Biochemist: The target is the A domain of a land-plant P-type ATPase: MARLAPKAKILRDGKWNEKDASMLVPGDMISIKLGDIIPADARLLDGDPLKIDQSALTGESLPVTKGPGDGVYSGSTCKQGEMEAVVLATGVHTFFGKAAHLVDSINQVGHFQKVSTKR

The starting nanobody, numbered sequentially along its chain, is: QVQLVESGGGLVQAGGSLRLSCVVSGSIDNVILQGWYRQAPGKQRELVAAIIANGRTYYVDSVKGRFTISKDNAKKTVYLQMNSLKPEDTADYFCNLLFREGPPQDVWGQGTQVTVSS

Folding the sequences together gives this model.
Amino acid sequence: MARLAPKAKILRDGKWNEKDASMLVPGDMISIKLGDIIPADARLLDGDPLKIDQSALTGESLPVTKGPGDGVYSGSTCKQGEMEAVVLATGVHTFFGKAAHLVDSINQVGHFQKVSTKR
Amino acid sequence: QVQLVESGGGLVQAGGSLRLSCVVSGSIDNVILQGWYRQAPGKQRELVAAIIANGRTYYVDSVKGRFTISKDNAKKTVYLQMNSLKPEDTADYFCNLLFREGPPQDVWGQGTQVTVSS
């Protein structure tokens, strides 16, 4: 159980404020910095390049450098840097490019096997 | 299906100006971001400028004060005004549109070449 709801630094009414991350919608502007768990799928726009730990999501063992124009995944951890980003997707709608599509294709093909082995 | 058509590239002397246009076919109601990227030979594609739905703009440091992104929603067109061009600006320039139609969609144009001679 969490004592506080997860927070995100959101730009609203021309000001950056910390708000409940559950309030995020696509098109919101957020700021991502060292120590943050990325609250949504987002496109990076401006700031100091990030080092992103994606190991819990993709199995990559080393942090990946991300800069303006790159995408970041909800649930990744920021290990360095600070950047502004625009939210693409939240919650059940989070989604990534070809790597996520490829995984979805493989899962659909092997869905029956996966369900059978995990029951 | 949303498609993007860029125009306005060409050869220009250093110090000159060009205006790139990107015409969007289809609906643009669920736009999150429109942007311009560039790719020079042997380099990775980089973001040059972006404008989000609320009108806020972003620029890579190397073009700040020289390039201006803008949009005309009535014409479904995004512009990149490029002033004070430098040889380092030589690249293929690509228009980008991020929008929601169910999952997020990421659409790219075919590119327009900008060559800046010294």

Structural biologist: All the structures and binding effects here are computed predictions, not laboratory measurements.

Biochemist: If the nanobody's I32V/L33I variant were built, would it outbind the starting design, our first parent?

Structural biologist: Probably not; it is predicted to fall far short. In the parent's CDR1, I32 rests against target V86 and L88, and L33 against target L45. The variant has no reliable placement. Shortening one side chain and shifting the other's branch may spoil a close hydrophobic fit.

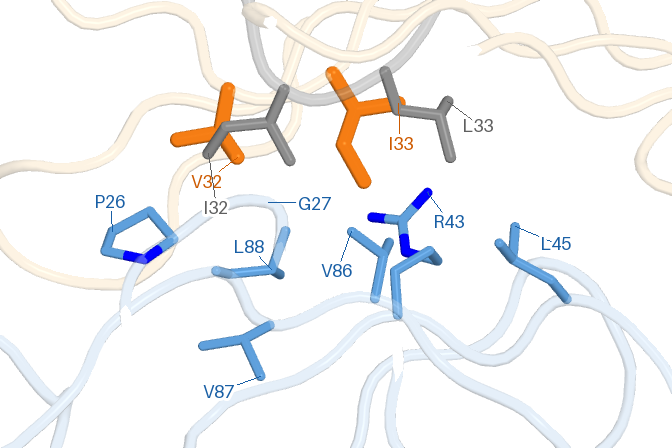
I32V/L33I near target L45, V86 and L88, with old side chains gray, new ones orange and target residues blue. Throughout, dashed lines are the polar contacts of just the one model drawn; a bond that most other predictions lack is treated as absent in the text.

Biochemist: Does I52Y/R100M improve binding, or is it a liability?

Structural biologist: It's a large predicted liability. I52 in CDR2 normally meets target M29, and R100 in CDR3 meets target P26. Tyrosine may be too bulky, but without a dependable model of the complex, neither mutation can be singled out.

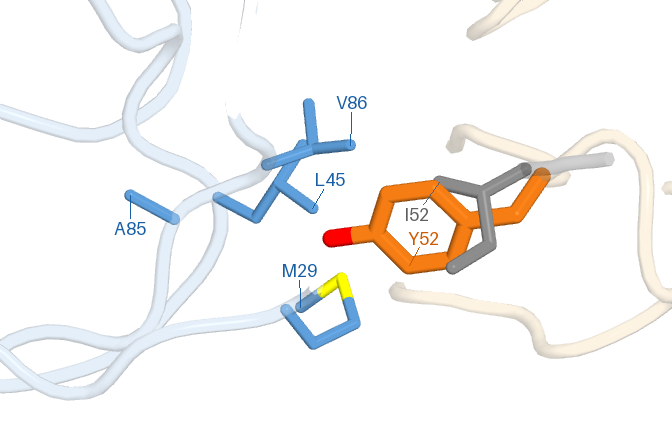
I52Y, overlaid on the parent's pose, near target M29 and V86.

Biochemist: Is complex formation favoured or disfavoured by L33E/Y58T?

Structural biologist: Strongly disfavoured in the prediction, which settles on no clear arrangement. The parent's Y58, in CDR2, lies against target M29, L45, D46 and E84, hydrogen bonding to E84. Threonine probably cannot span that surface, while E33 would bring charge to the hydrophobic target L45.

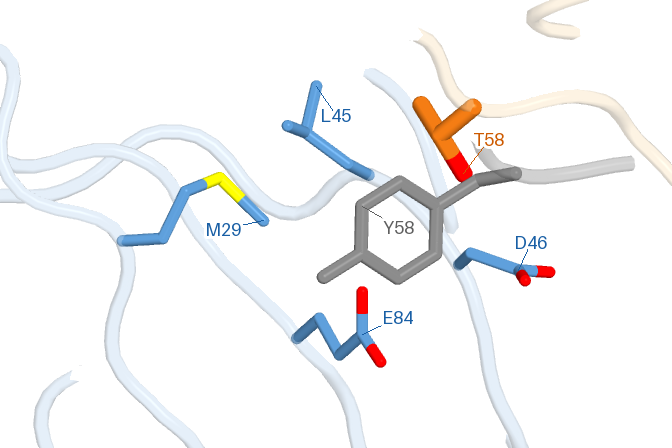
Y58T near target M29, L45, D46 and E84.

Biochemist: What does L33E/I52V do to binding?

Structural biologist: Decline, predicted to be steep, with the docking uncertain. Valine shortens the side chain facing target M29, and glutamate again replaces the leucine at target L45. The repeated L33E is a plausible culprit, though it never appears alone.

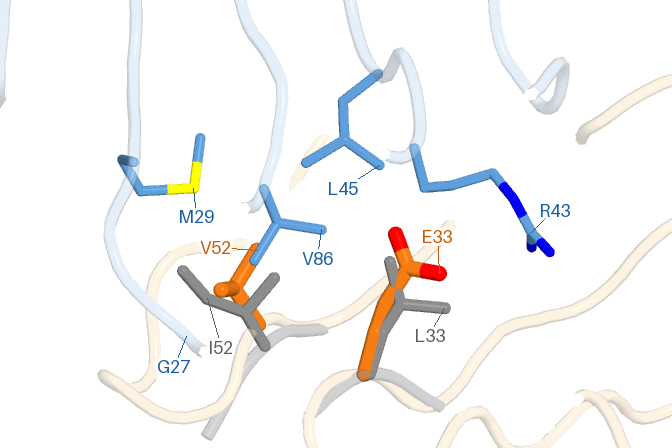
L33E/I52V, overlaid on the parent's pose, near target M29, L45 and V86.

Biochemist: Would R100L/P104V, both in CDR3, beat the parent?

Structural biologist: Probably not; predicted binding is weaker. Leucine keeps arginine's contact with target P26, but V104 reaches only target L88, where proline also reached A89. Binder I32 and L98 lose target L88, and I32 loses V86 too. Proline's rigidity may help seat the loop.

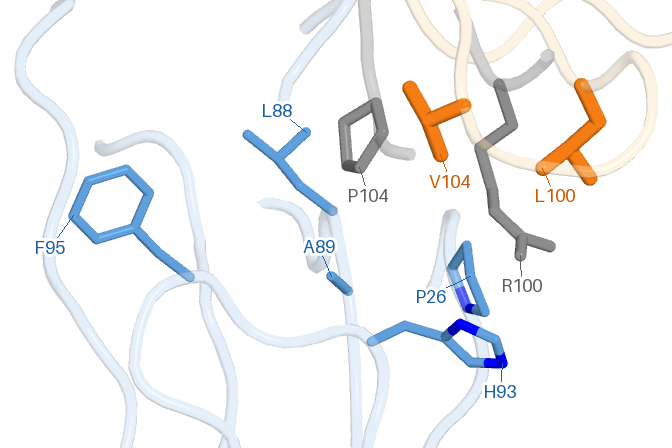
R100L/P104V near target P26, L88 and A89.

Biochemist: Does V31I/R56Y help or hurt?

Structural biologist: It helps predicted binding, and this becomes the parent. Position 31 in CDR1 has no steady contact before or after. In CDR2, R56 gives up target L11 and a salt bridge to target E84, and tyrosine finds no consistent partner. Binder Y58 gains target P68 but loses M29, while binder L33 and L47 lose target L45. These contacts don't explain the gain.

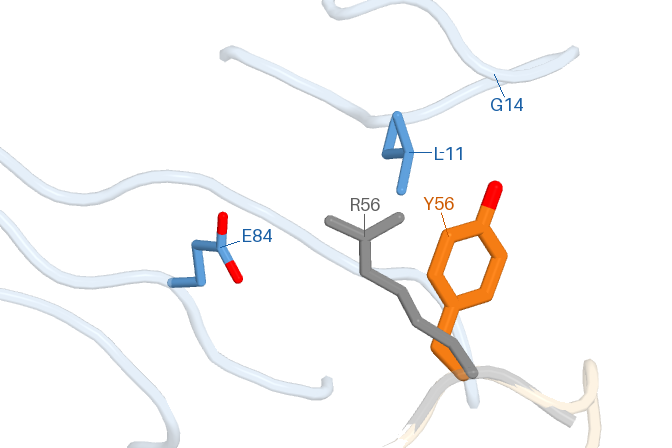
R56Y near target L11 and E84.

Biochemist: Does Y58F/D106E favour the complex or disfavour it?

Structural biologist: Neither; predicted binding is about even, so the parent stays. F58 keeps target L45 and D46 and trades P68 for M29, suggesting the hydroxyl is dispensable. In CDR3, E106 preserves aspartate's salt bridge to target R43. Binder N96 loses its hydrogen bond there, while new contacts elsewhere include binder K64 pairing with target D46.

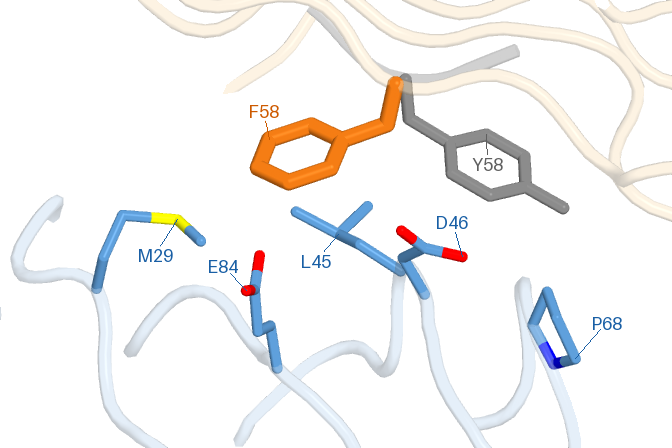
Y58F near target M29, L45, D46 and P68.

Biochemist: A verdict on the effect of Y58K/D106Q?

Structural biologist: Decline, and a large one in the prediction, with no trustworthy binding mode. Lysine removes the ring lying against target L45, D46 and P68, and neutral glutamine cannot form a salt bridge with target R43. Either loss could matter.

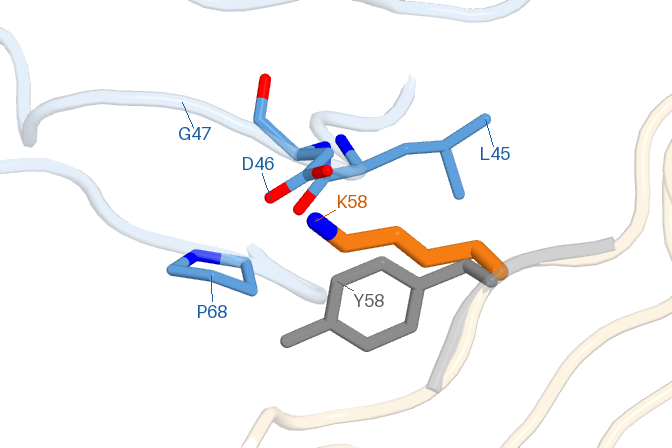
Y58K, overlaid on the parent's pose, near target L45, D46 and P68.

Biochemist: Would an I32S/A50Y variant bind better than the parent?

Structural biologist: Probably not; it is expected to fall well short, and its position is unresolved. Small, polar serine would leave target V86 and L88 less covered. A50 in CDR2 only grazes target L45, but that needn't mean there is room for tyrosine.

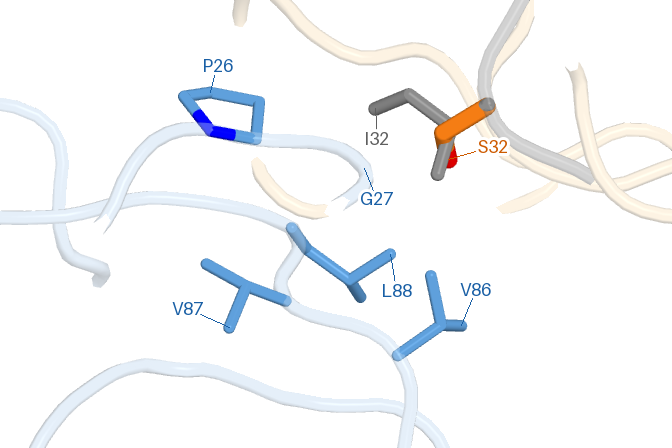
I32S, overlaid on the parent's pose, near target V86 and L88.

Biochemist: Is E101G/D106E, in CDR3, an asset or a liability?

Structural biologist: A predicted asset, and both mutations carry forward. E101 has no stable partner, whereas glycine brushes target H93. E106 keeps the salt bridge to target R43, though binder N96 again loses its hydrogen bond. Binder G102 gains a backbone hydrogen bond to target K98, and P104 gains contact with target L88. Glycine may let the loop settle, but its contribution isn't isolated.

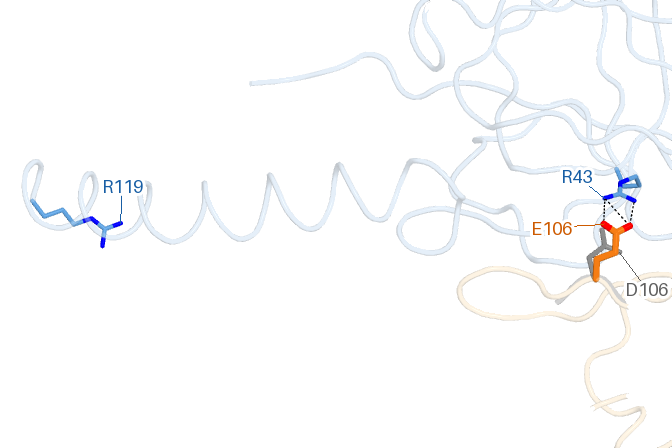
D106E near target R43 and R119.

Biochemist: Is association favoured or disfavoured by Y56R/Y58A?

Structural biologist: Disfavoured, by the prediction. In the current parent, Y56 does engage target M29, L45 and E84, hydrogen bonding to E84. Arginine makes a salt bridge there and touches target L11 and M29, but misses L45. A58 keeps target L45 and loses D46 and P68, and binder G102's hydrogen bond disappears. Added CDR1 contacts apparently cannot make up for the lost aromatic surface.

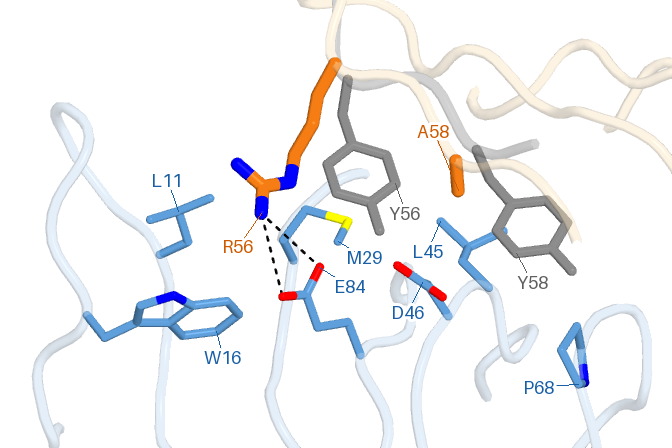
Y56R/Y58A near target M29, L45, D46, P68 and E84.

Biochemist: Sum up the binding effect of P103R/E106F.

Structural biologist: Decline, computed to be severe, with no convincing complex. The parent's P103, in CDR3, touches target K98, where arginine could be repelled. Phenylalanine also removes the acid that pairs with target R43.

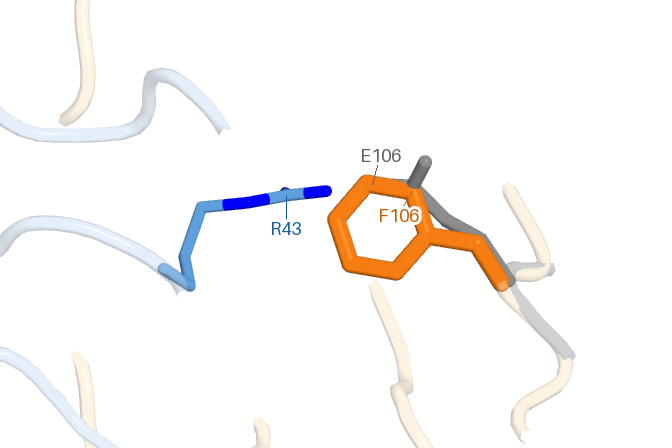
E106F, overlaid on the parent's pose, near target R43.

Biochemist: If N96D/G101W were made, would it outperform the parent?

Structural biologist: Probably not; predicted binding is far weaker. At the base of CDR3, D96 turns a glancing contact with target R43 into a salt bridge. However, W101 finds no lasting partner where glycine brushed target H93, binder G102 loses its bond to target K98, and binder I32 loses target V86. Tryptophan may distort the loop, or the extra acid may crowd binder E106.

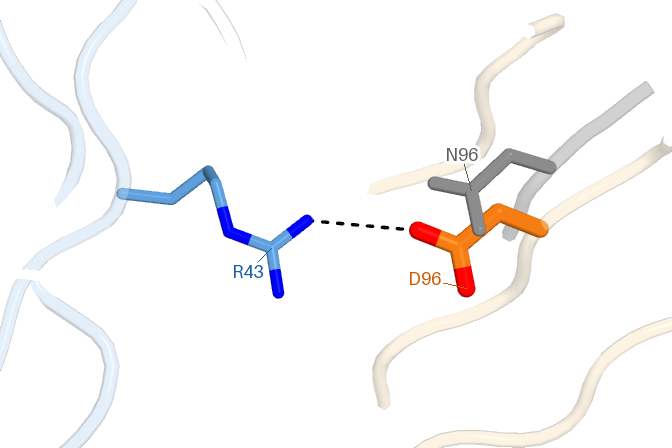
N96D near target R43.

Biochemist: Does Y56R/L98K strengthen binding or weaken it?

Structural biologist: It greatly weakens predicted binding, leaving the orientation uncertain. Y56R removes the ring at target M29, L45 and E84, although earlier designs dock with arginine there. That casts suspicion on L98K in CDR3: leucine sits against target R43 and L88, and lysine would put a positive charge beside both.

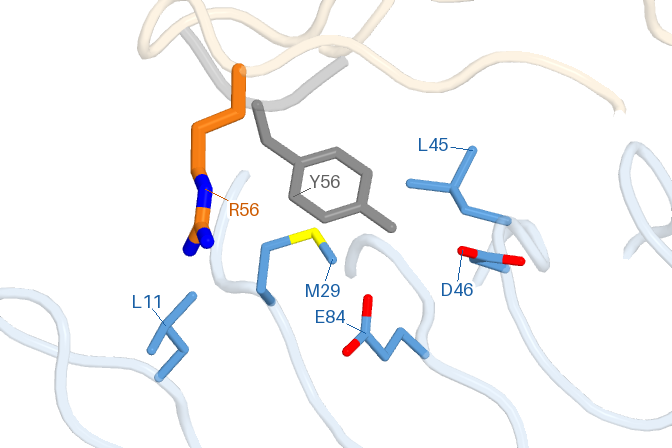
Y56R, overlaid on the parent's pose, near target M29, L45 and E84.

Biochemist: Is the complex favoured or disfavoured by I52V/R100G?

Structural biologist: Favoured in the prediction, making this the parent. V52 keeps target V86 but releases M29. R100 lies against target P26 and hydrogen bonds to its backbone, whereas glycine only skims it, and binder G102's hydrogen bond goes too. Meanwhile, binder L33 gains target R43, L45 and V86, so the smaller residues may let CDR1 nestle in. I52V also appears in step 4's decline, which points further toward L33E there.

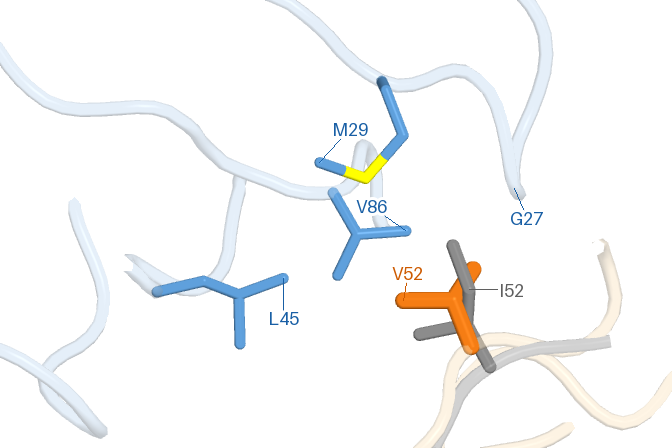
I52V near target M29, L45 and V86.

Biochemist: And a verdict on Y58H/G101S?

Structural biologist: Decline, as predicted relative to the parent, which stays. Histidine keeps target L45 and D46 and adds a hydrogen bond to the L45 backbone, but loses P68. S101 brushes target H93 where glycine now brushes P26, and binder I32 loses target V86. The new hydrogen bond seems not to offset the lost hydrophobic contact.

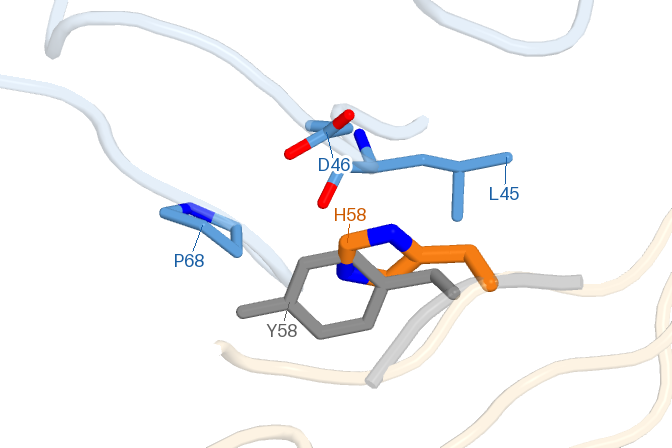
Y58H near target L45, D46 and P68.

Biochemist: Which design comes out best overall?

Structural biologist: The one from step 15, carrying V31I/I52V/R56Y/R100G/E101G/D106E. It has a confidently modelled interface and is predicted to bind far better than the start. Its sequence is: QVQLVESGGGLVQAGGSLRLSCVVSGSIDNIILQGWYRQAPGKQRELVAAIVANGYTYYVDSVKGRFTISKDNAKKTVYLQMNSLKPEDTADYFCNLLFGGGPPQEVWGQGTQVTVSS

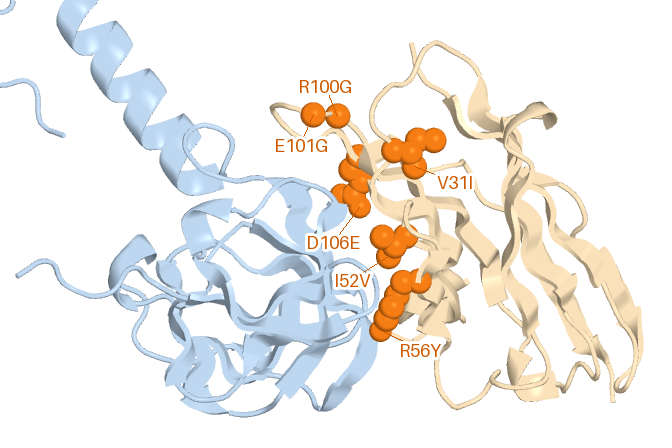
The final complex, with the target pale blue, the binder pale orange and side chains that differ from the start as orange spheres.

Biochemist: What does this target want from a binder?

Structural biologist: The predictions favour close hydrophobic coverage of its strand residues M29, L45, V86 and L88. The binder supplies this through I32, L33, V52 and L98, with P104 over target L88 and A89. They also favour aromatic rings in CDR2: Y56 against target M29 and L45, hydrogen bonding to E84, and tyrosine or perhaps phenylalanine at 58, along target L45 and D46.

Target R43 suits an acid at binder position 106, plus a hydrogen bond from framework Y37. Y37 and binder L47 also meet the target's loop and strand at P68 and G69, though neither is varied. The best design has glycines at 100 and 101, which may help CDR3 fit.

The predictions argue against polar or charged residues at binder positions 32, 33 and 98, bulk at 50, 52 and 101, small or charged residues at 58, and losing the acid at 106 or the prolines at 103 and 104. Mutations always come in pairs, so these individual preferences are inferences. An added salt bridge or hydrogen bond does not guarantee better predicted binding when the surrounding hydrophobic contacts loosen.